The target is an oxidoreductase molybdopterin-binding domain-containing protein from Variovorax, and the sequence used here may be one domain of it. Proteins of this family typically hold a molybdenum cofactor and carry out redox chemistry.

Target sequence: MSLDAVVPVEPRRAASESPNPPASALLHVLGGVPRPAAFAREALERMARHDLGPTQVLCYSGRAVAQVDSYAGARLVDVLDACGFSERPRSELKRCVVVALGDDGYQAIFSWNELYNSTIGEKALVLYEKNGGPLEPHLGALCLISANDARLGPRHLRGLSQIAVKMP

The site is a mostly β-strand surface edged by loops. On the strands lie target residues His28, Leu30, Ala37, Ala38, Leu101, Gln107, Ser161, Gln162, Ala164 and Lys166. The loops contribute Ser24, Ala25, Leu26, Gly31 and Pro36. It is a mixed surface: greasy patches of leucine, alanine and proline, interrupted by polar side chains, one lysine and stretches of exposed backbone.

The binder is a 73-residue minibinder made of three helices, and helices 2 and 3 face the target.

Starting design: NDLAKQVLEIVQQFSKTLPPDEAKVMLRLASQALSLIEMNKDGDEEIMEQAFEIFLNNFRNFLKAAKERRKKQ

Computed backbone of the complex, before any changes:
Amino acid sequence: MSLDAVVPVEPRRAASESPNPPASALLHVLGGVPRPAAFAREALERMARHDLGPTQVLCYSGRAVAQVDSYAGARLVDVLDACGFSERPRSELKRCVVVALGDDGYQAIFSWNELYNSTIGEKALVLYEKNGGPLEPHLGALCLISANDARLGPRHLRGLSQIAVKMP
Amino acid sequence: NDLAKQVLEIVQQFSKTLPPDEAKVMLRLASQALSLIEMNKDGDEEIMEQAFEIFLNNFRNFLKAAKERRKKQ
Repeated sequence: MSLDAVVPVEPRRAASESPNPPASALLHVLGGVPRPAAFAREALERMARHDLGPTQVLCYSGRAVAQVDSYAGARLVDVLDACGFSERPRSELKRCVVVALGDDGYQAIFSWNELYNSTIGEKALVLYEKNGGPLEPHLGALCLISANDARLGPRHLRGLSQIAVKMP
Repeated sequence: NDLAKQVLEIVQQFSKTLPPDEAKVMLRLASQALSLIEMNKDGDEEIMEQAFEIFLNNFRNFLKAAKERRKKQ
């Protein structure tokens, strides 16, 4: 199997003869990155895992345990770095914006500086999993959350399909 | 859009010769590329070109793998 594998956009000769194409890629990273790429779910799962959810509370006696929702995903910076984003000169990076785009046209916008030089990047996540399974249907296969924002709604993005790096 | 036309020309060319299961993969790859090109048609030409290049590379790799599978059967 096969058609779900991720294939980087800038193939080297040897790499282009190896993997099956990622016909079910979930996410494309494009624009001002050295190696634009398409990522299937499996490729995102191979990146460092970050869990997002409420703190579990465990009481010793008389304990009550509520079911805790847990989401998991990859950091946006790790997705970008898989495409070589940080290899660009710092002078260029400082002028870059990262535009996440959903299936319905909704956009969430970050600067390089915000992602790499503030706490925002620590919890800007491409989520692919809830409690070991798929996300809720209304979120799509992937969604974006910026969990360190003061207000989460404006950069909560459903049906994430594209990340574009631009230099205005 | 010229890049979108090129994707469609490739689909038309290969739809005549690919087995149905392989044509289905081609159509999924093409659909992804066309969506990305359309989403960026009023903006960044570089992004549209990268989407097209991803399609070409993925389709080329798929054809190579499919050809190898047929040789082993």

In the starting model, helix 2 of the binder set Arg28 against target Ala23, Leu29 against Pro22 and Ala23, Leu36 against His28, Leu30 and Gln162, and Met39 against Leu101. Its Gln32 side chain hydrogen-bonded to the backbone of Ala23 and Ala25, and Asn40 hydrogen-bonded to Gln162. From helix 3, Ile47 rested on Leu30 and Gly31, Ile54 on His28 and Ala37, and Asn58 on Pro22. Gln50 hydrogen-bonded to the backbone of Gly31 and also touched Pro36. This design was the first template, meaning the best design so far, to which each new set of mutations was applied.

All the structures, and all the gains, losses and null results described below, are computed estimates, not measurements.

The first round combined Leu36His+Asn57Asp+Ala65Ile. The trio was predicted to be severely damaging, so the template stayed as it was. Leu36, in helix 2, had been packed against target His28, Leu30 and Gln162, while Asn57 and Ala65, both in helix 3, had no steady contact with the target. With the three mutations together, the model no longer placed the binder reliably. Histidine is more polar than leucine and probably suits a partly greasy contact less well, but the round cannot separate its effect from the other two.

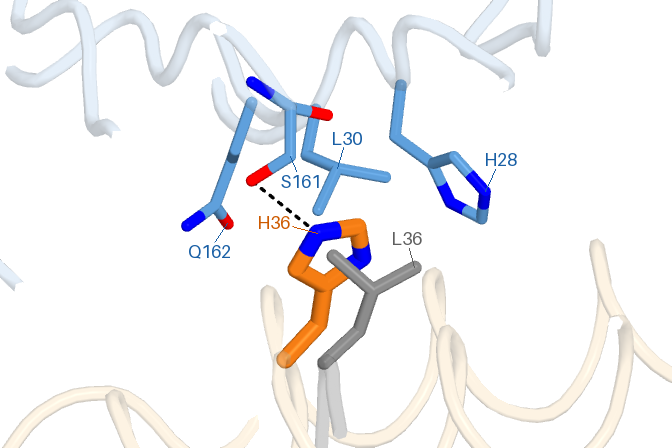
Leu36His in close-up, with the old side chain in gray, the new one in orange and target residues His28, Leu30, Ser161 and Gln162 in blue. In every panel, a dashed line is a polar contact in that particular model; the text counts only contacts that most of the models share.

The next round tested a single mutation, Ile54Val, in helix 3. It was predicted to be damaging, and the template was kept. Ile54 had touched target His28 and Ala37; the shorter valine kept only His28 as the binder shifted. The shift also brought binder Asp44 into a salt bridge with target Lys166, yet the overall prediction still fell. Valine is smaller than isoleucine, so lost packing is a reasonable inference for the decline.

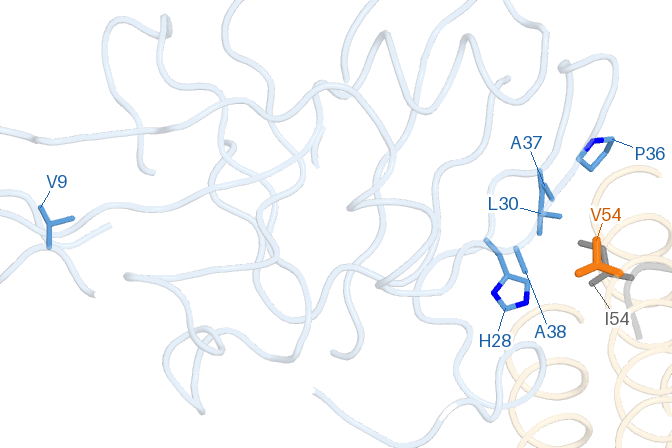
Ile54Val in close-up, with target residues Val9, His28, Leu30, Pro36, Ala37 and Ala38.

Ile54Val+Asn57Thr followed, again on the starting design. The pair was predicted to be damaging, and neither mutation was carried forward. This time Val54 rested on target Pro36 and Ala37 but lost His28, and Thr57 made only a marginal contact with target Val6. The binder had shifted once more. Here too the smaller valine may have filled the site less well, though the pair does not reveal how much Thr57 contributed.

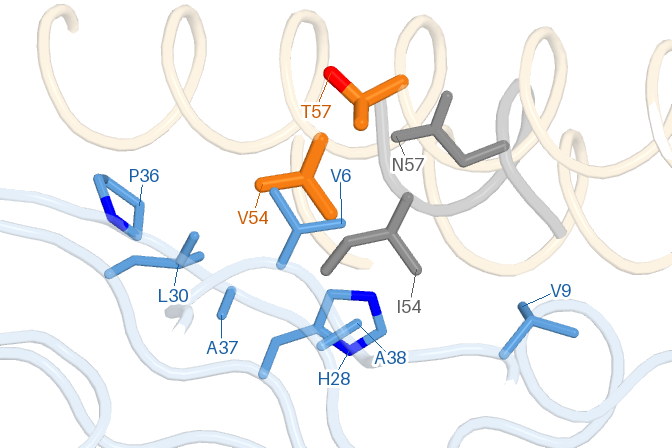
Ile54Val+Asn57Thr in close-up, with target residues Val6, Val9, His28, Leu30, Pro36, Ala37 and Ala38.

Arg28Gly+Met39Phe+Arg60Lys came next. The combination was predicted to be advantageous, and all three mutations entered the template. In helix 2, Gly28 gave up the old contact with target Ala23, while Phe39 kept Met39's place against Leu101. Residue 60, in helix 3, had no steady target contact before or after. The binder moved, and several contacts disappeared: Leu29 with Ala23, Leu36 with Leu30, and Asn58 with Pro22. Phenylalanine offers a broad, greasy aromatic face to Leu101, which may have helped, but the credit belongs to the trio as a whole. In the new template, Gln32 hydrogen-bonded to the backbone of target Leu26 and packed against His28, and Ile54 touched Pro36 as well as His28 and Ala37.

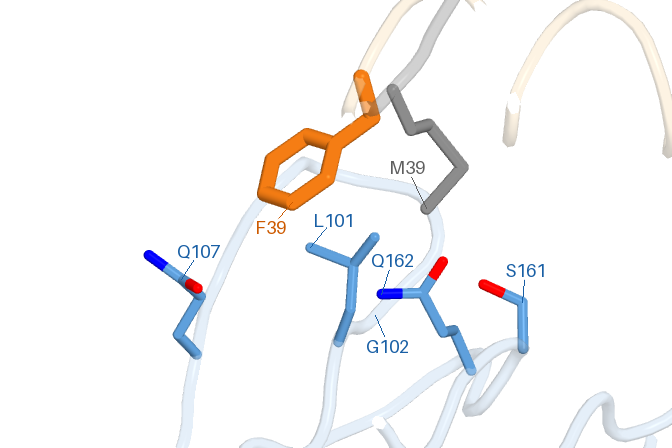
Met39Phe in close-up, with target residues Leu101, Gly102, Gln107, Ser161 and Gln162.

On this new template, the following round made Gln32Val+Ile47Tyr. The pair was predicted to be severely damaging, and the template did not change. Gln32 in helix 2 had been bonded to the backbone of target Leu26 while resting on His28; Ile47 in helix 3 had been packed on Leu30 and Gly31. With both replaced, the binder had no reliable placement. Valine's side chain cannot form a hydrogen bond, so losing that link is a likely part of the problem, although the bulkier, more polar tyrosine changed at the same time.

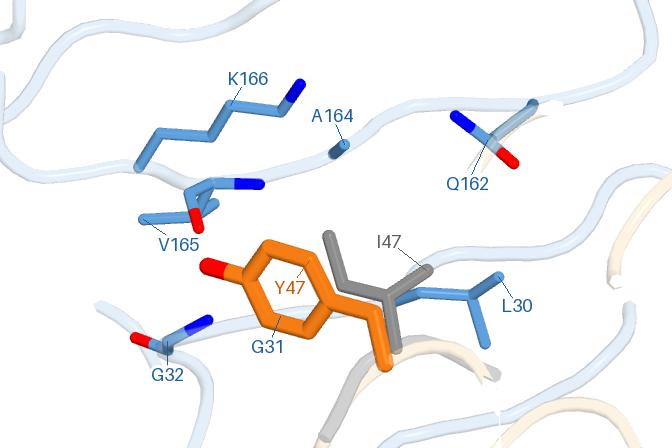
Ile47Tyr in close-up, the variant laid onto the earlier design's pose, with target residues Leu30, Gly31, Gly32, Gln162, Ala164, Val165 and Lys166.

Asp21Gly+Ile54Val then brought valine back to position 54, now in the altered template. The pair was predicted to be advantageous, and both mutations were kept. Residue 21, in helix 2, had no steady contact with the target in either form. Val54 held on to His28, Pro36 and Ala37 and added Ala38, while a shift in the binder let Ile47 reach Lys166 too. The same valine had accompanied declines in the original template, so its value seems to depend on how the binder sits. In this pose its smaller size may fit the alanines closely, but Asp21Gly could also have contributed.

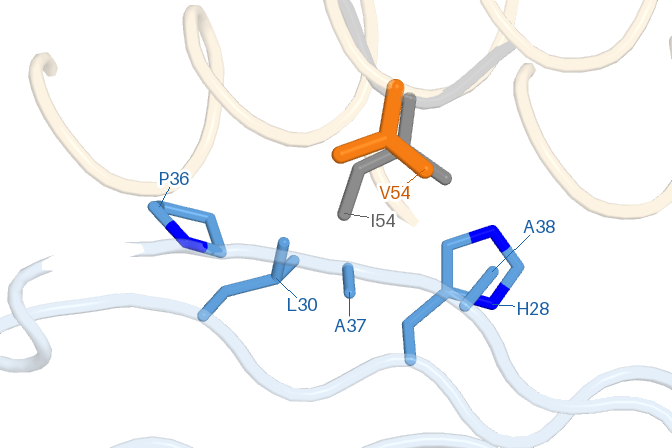
Ile54Val in close-up, the old binder laid onto the new pose, with target residues His28, Leu30, Pro36, Ala37 and Ala38.

Glu22Met+Arg70Gln changed two positions away from the main contacts, one in helix 2 and one in helix 3. The pair was predicted to be tolerated, with no clear change, and the template stayed put. Neither residue had a steady target contact before or after, although the binder shifted somewhat. Both mutations remove a charge, and the neutral result suggests that those charges mattered little to the predicted binding.

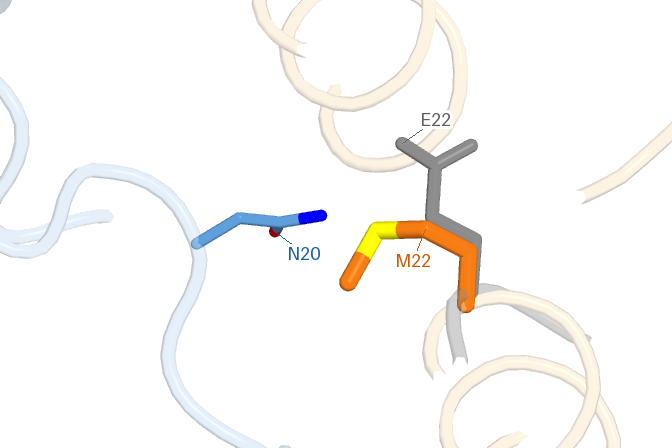
Glu22Met in close-up, the old binder laid onto the new pose, with target residue Asn20.

Leu56Phe+Leu63Glu+Gln73Phe was the next set, with two mutations in helix 3 and one in the loop at the end of the chain. It was predicted to be damaging, and the template was retained. None of the three positions had a steady target contact in either version, so the contacts do not explain the decline. One possibility is that the charged glutamate at 63 disturbed greasy packing within the binder, but the other two mutations could be responsible instead.

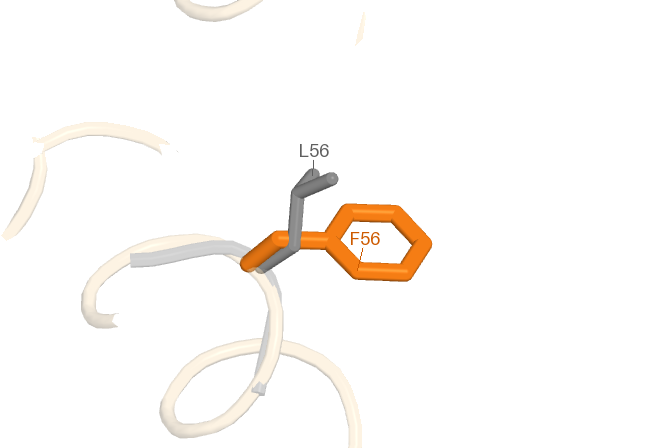
Leu56Phe in close-up, the old binder laid onto the new pose, with no target residue close enough to be drawn.

Phe14Glu+Leu63Ile returned to position 63 with a gentler change and added one in helix 1. The pair was predicted to be tolerated, and the template was not replaced. Neither residue met the target before or after. The binder shifted, and Asp44 formed a salt bridge with target Lys166, but that new contact brought no clear overall gain. Isoleucine is about as greasy as leucine, which fits the mild result at position 63.

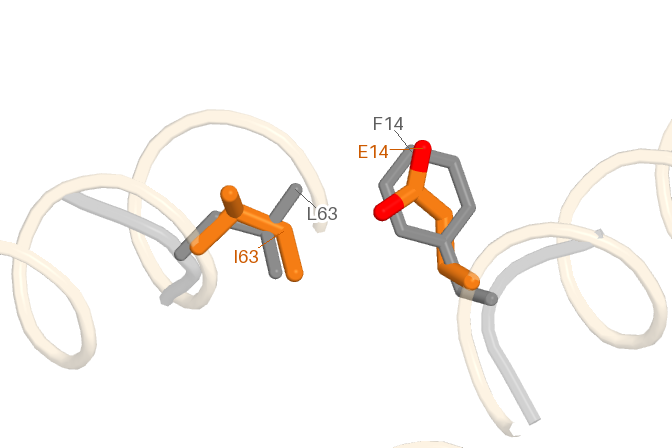
Phe14Glu+Leu63Ile in close-up, the old binder laid onto the new pose, with no target residue close enough to be drawn.

Met48Ala was tested alone in helix 3. It was predicted to be advantageous, and Ala48 joined the template. Neither the methionine nor the alanine had a steady contact with the target, so any benefit had to be indirect. The binder shifted and gained the salt bridge between its Asp44 and target Lys166. Opposite charges attract, which may account for some of the improvement, though the same contact had appeared earlier without one.

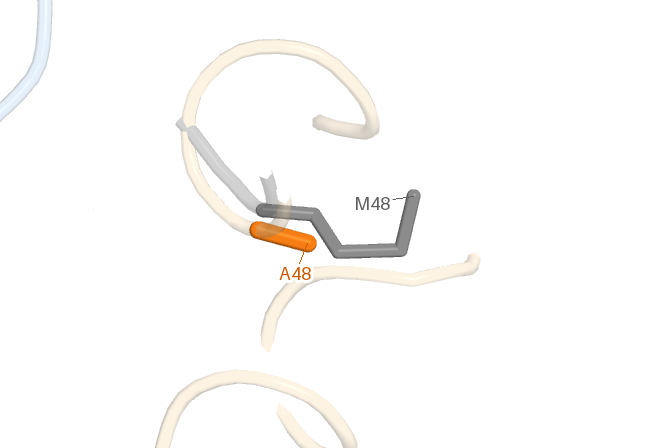
Met48Ala in close-up, with no target residue close enough to be drawn.

Leu29Phe+Gln32Glu+Gln50Leu altered three contact positions at once. The set was predicted to be severely damaging, and the template was unchanged. In helix 2, Leu29 had rested on target Leu26, and Gln32 had hydrogen-bonded to that residue's backbone while packing on Leu26 and His28. In helix 3, Gln50 had bonded to the backbone of Gly31 and touched Pro36. The triple mutant had no reliable placement. Leucine at 50 cannot hydrogen-bond through its side chain, a likely weakness, but the three effects cannot be separated.

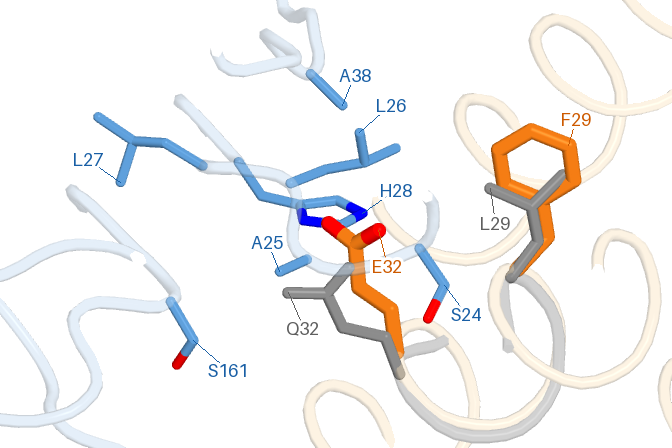
Leu29Phe+Gln32Glu in close-up, the variant laid onto the earlier design's pose, with target residues Ser24, Ala25, Leu26, Leu27, His28, Ala38 and Ser161.

Val25Ala+Ile47Thr+Val54Ile followed, the last of these restoring the original residue at 54. The combination was predicted to be severely damaging, and none of it was carried forward. Val25 in helix 2 had no steady target contact. Ile47 had been lying against Leu30, Gly31 and Lys166, and Val54 against His28, Pro36, Ala37 and Ala38. The mutated binder could not be placed with confidence. Threonine is smaller and more polar than isoleucine, so it probably covers Leu30 less well, but the round leaves the shares of the three mutations open.

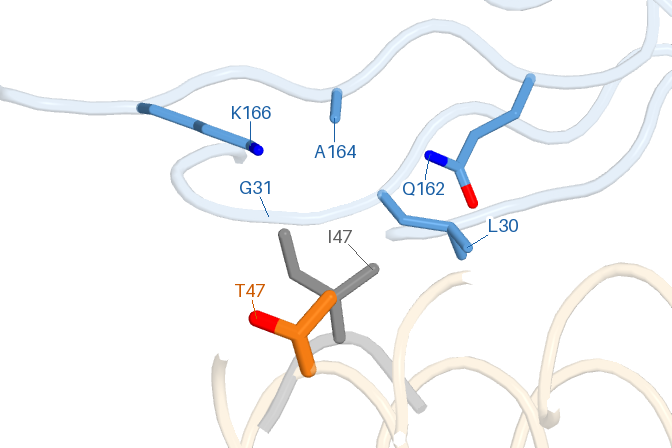
Ile47Thr in close-up, the variant laid onto the earlier design's pose, with target residues Leu30, Gly31, Gln162, Ala164 and Lys166.

Asp2Glu+Lys67Arg+Lys71Ala touched helix 1 once and the far part of helix 3 twice. The set was predicted to be tolerated, and the template stayed the same. No steady target contact existed at any of the three positions, before or after, despite a small change in pose. Two of the swaps preserve charge, and the third removes one from a site that was not touching the target, which fits the flat result.

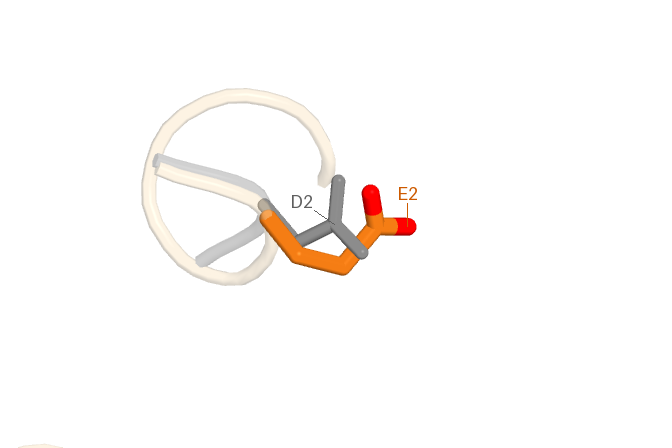
Asp2Glu in close-up, with no target residue close enough to be drawn.

Glu45Pro+Asn58Thr placed both of its mutations in helix 3. The pair was predicted to be advantageous, and both became part of the template. Residue 45 had no steady target contact in either form, and residue 58 stayed at the fringe of target Leu26 and Ala38 whether it was asparagine or threonine. The listed contacts therefore do not explain the gain. Proline is often well accommodated near the start of a helix, where residue 45 lies, so a steadier binder is possible, but the pair was never split.

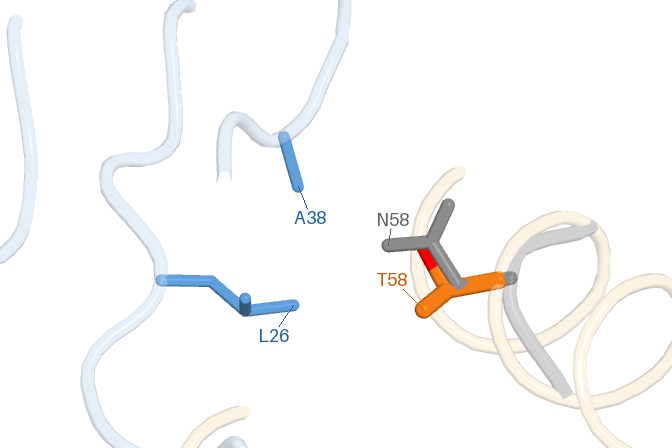
Asn58Thr in close-up, with target residues Leu26 and Ala38.

Ser15Gly, in helix 1, was tested alone. It was predicted to be tolerated, and the template was kept. Neither serine nor glycine had a steady target contact, so this small change had little opportunity to affect the interface directly.

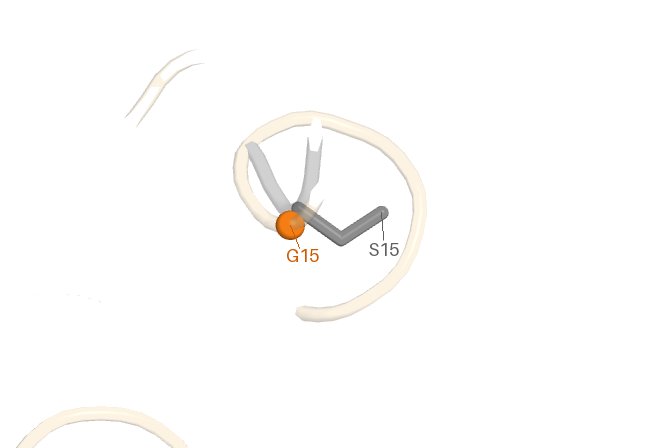
Ser15Gly in close-up, with no target residue close enough to be drawn.

The best design was therefore the template produced by Glu45Pro+Asn58Thr. It also carried Asp21Gly, Arg28Gly, Met39Phe, Met48Ala, Ile54Val and Arg60Lys, and it was predicted to be far better than the starting design, with a confidently modelled interface.

Final design: NDLAKQVLEIVQQFSKTLPPGEAKVMLGLASQALSLIEFNKDGDPEIAEQAFEVFLNTFKNFLKAAKERRKKQ

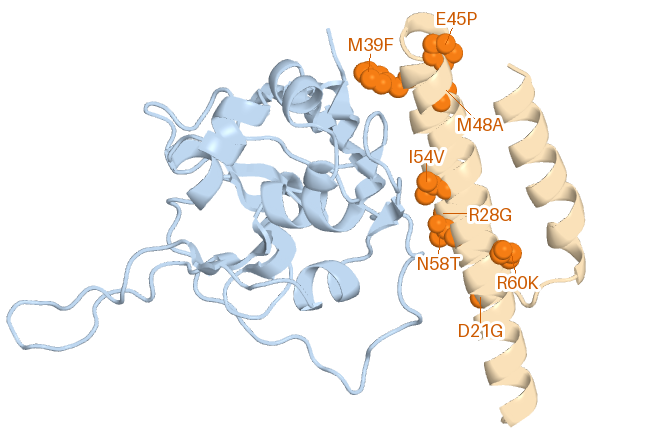
The whole final complex, with the target in pale blue, the binder in pale orange and the side chains that differ from the start as orange spheres.

Taken together, the predictions favor a binder that matches this target's mixture of greasy patches and exposed backbone. On helix 2, leucine at 29 rests on target Leu26, and leucine at 36 rests on His28 and Gln162. Phenylalanine at 39 covers Leu101. On helix 3, isoleucine at 47 lies across Leu30, Gly31 and the Lys166 side chain, while valine at 54 fits among His28, Pro36, Ala37 and Ala38. The valine deserves caution: it accompanied a gain only after the binder had settled into a different pose, and alongside Asp21Gly.

The polar positions matter in a different way. Glutamine at 32 and at 50 reaches the target's backbone at Leu26 and Gly31, so these sites appear to need a side chain that can hydrogen-bond without adding charge. Asparagine at 40 bonds to Gln162, and aspartate at 44 pairs with Lys166. Neither was ever mutated, so their importance is inferred from contacts alone, and the salt bridge did not guarantee a better prediction.

The predictions advise against histidine at 36, valine or glutamate at 32, leucine at 50, phenylalanine at 29, and tyrosine or threonine at 47. Each of these appeared only in a failed combination, so the individual blame remains uncertain. Away from the interface, many changes were tolerated, but lack of contact did not make a position irrelevant: Met48Ala was favored on its own, while the set containing Leu63Glu was not. For this target, the safest course is to preserve the greasy contacts and the backbone-binding glutamines, and to test distant positions singly wherever possible.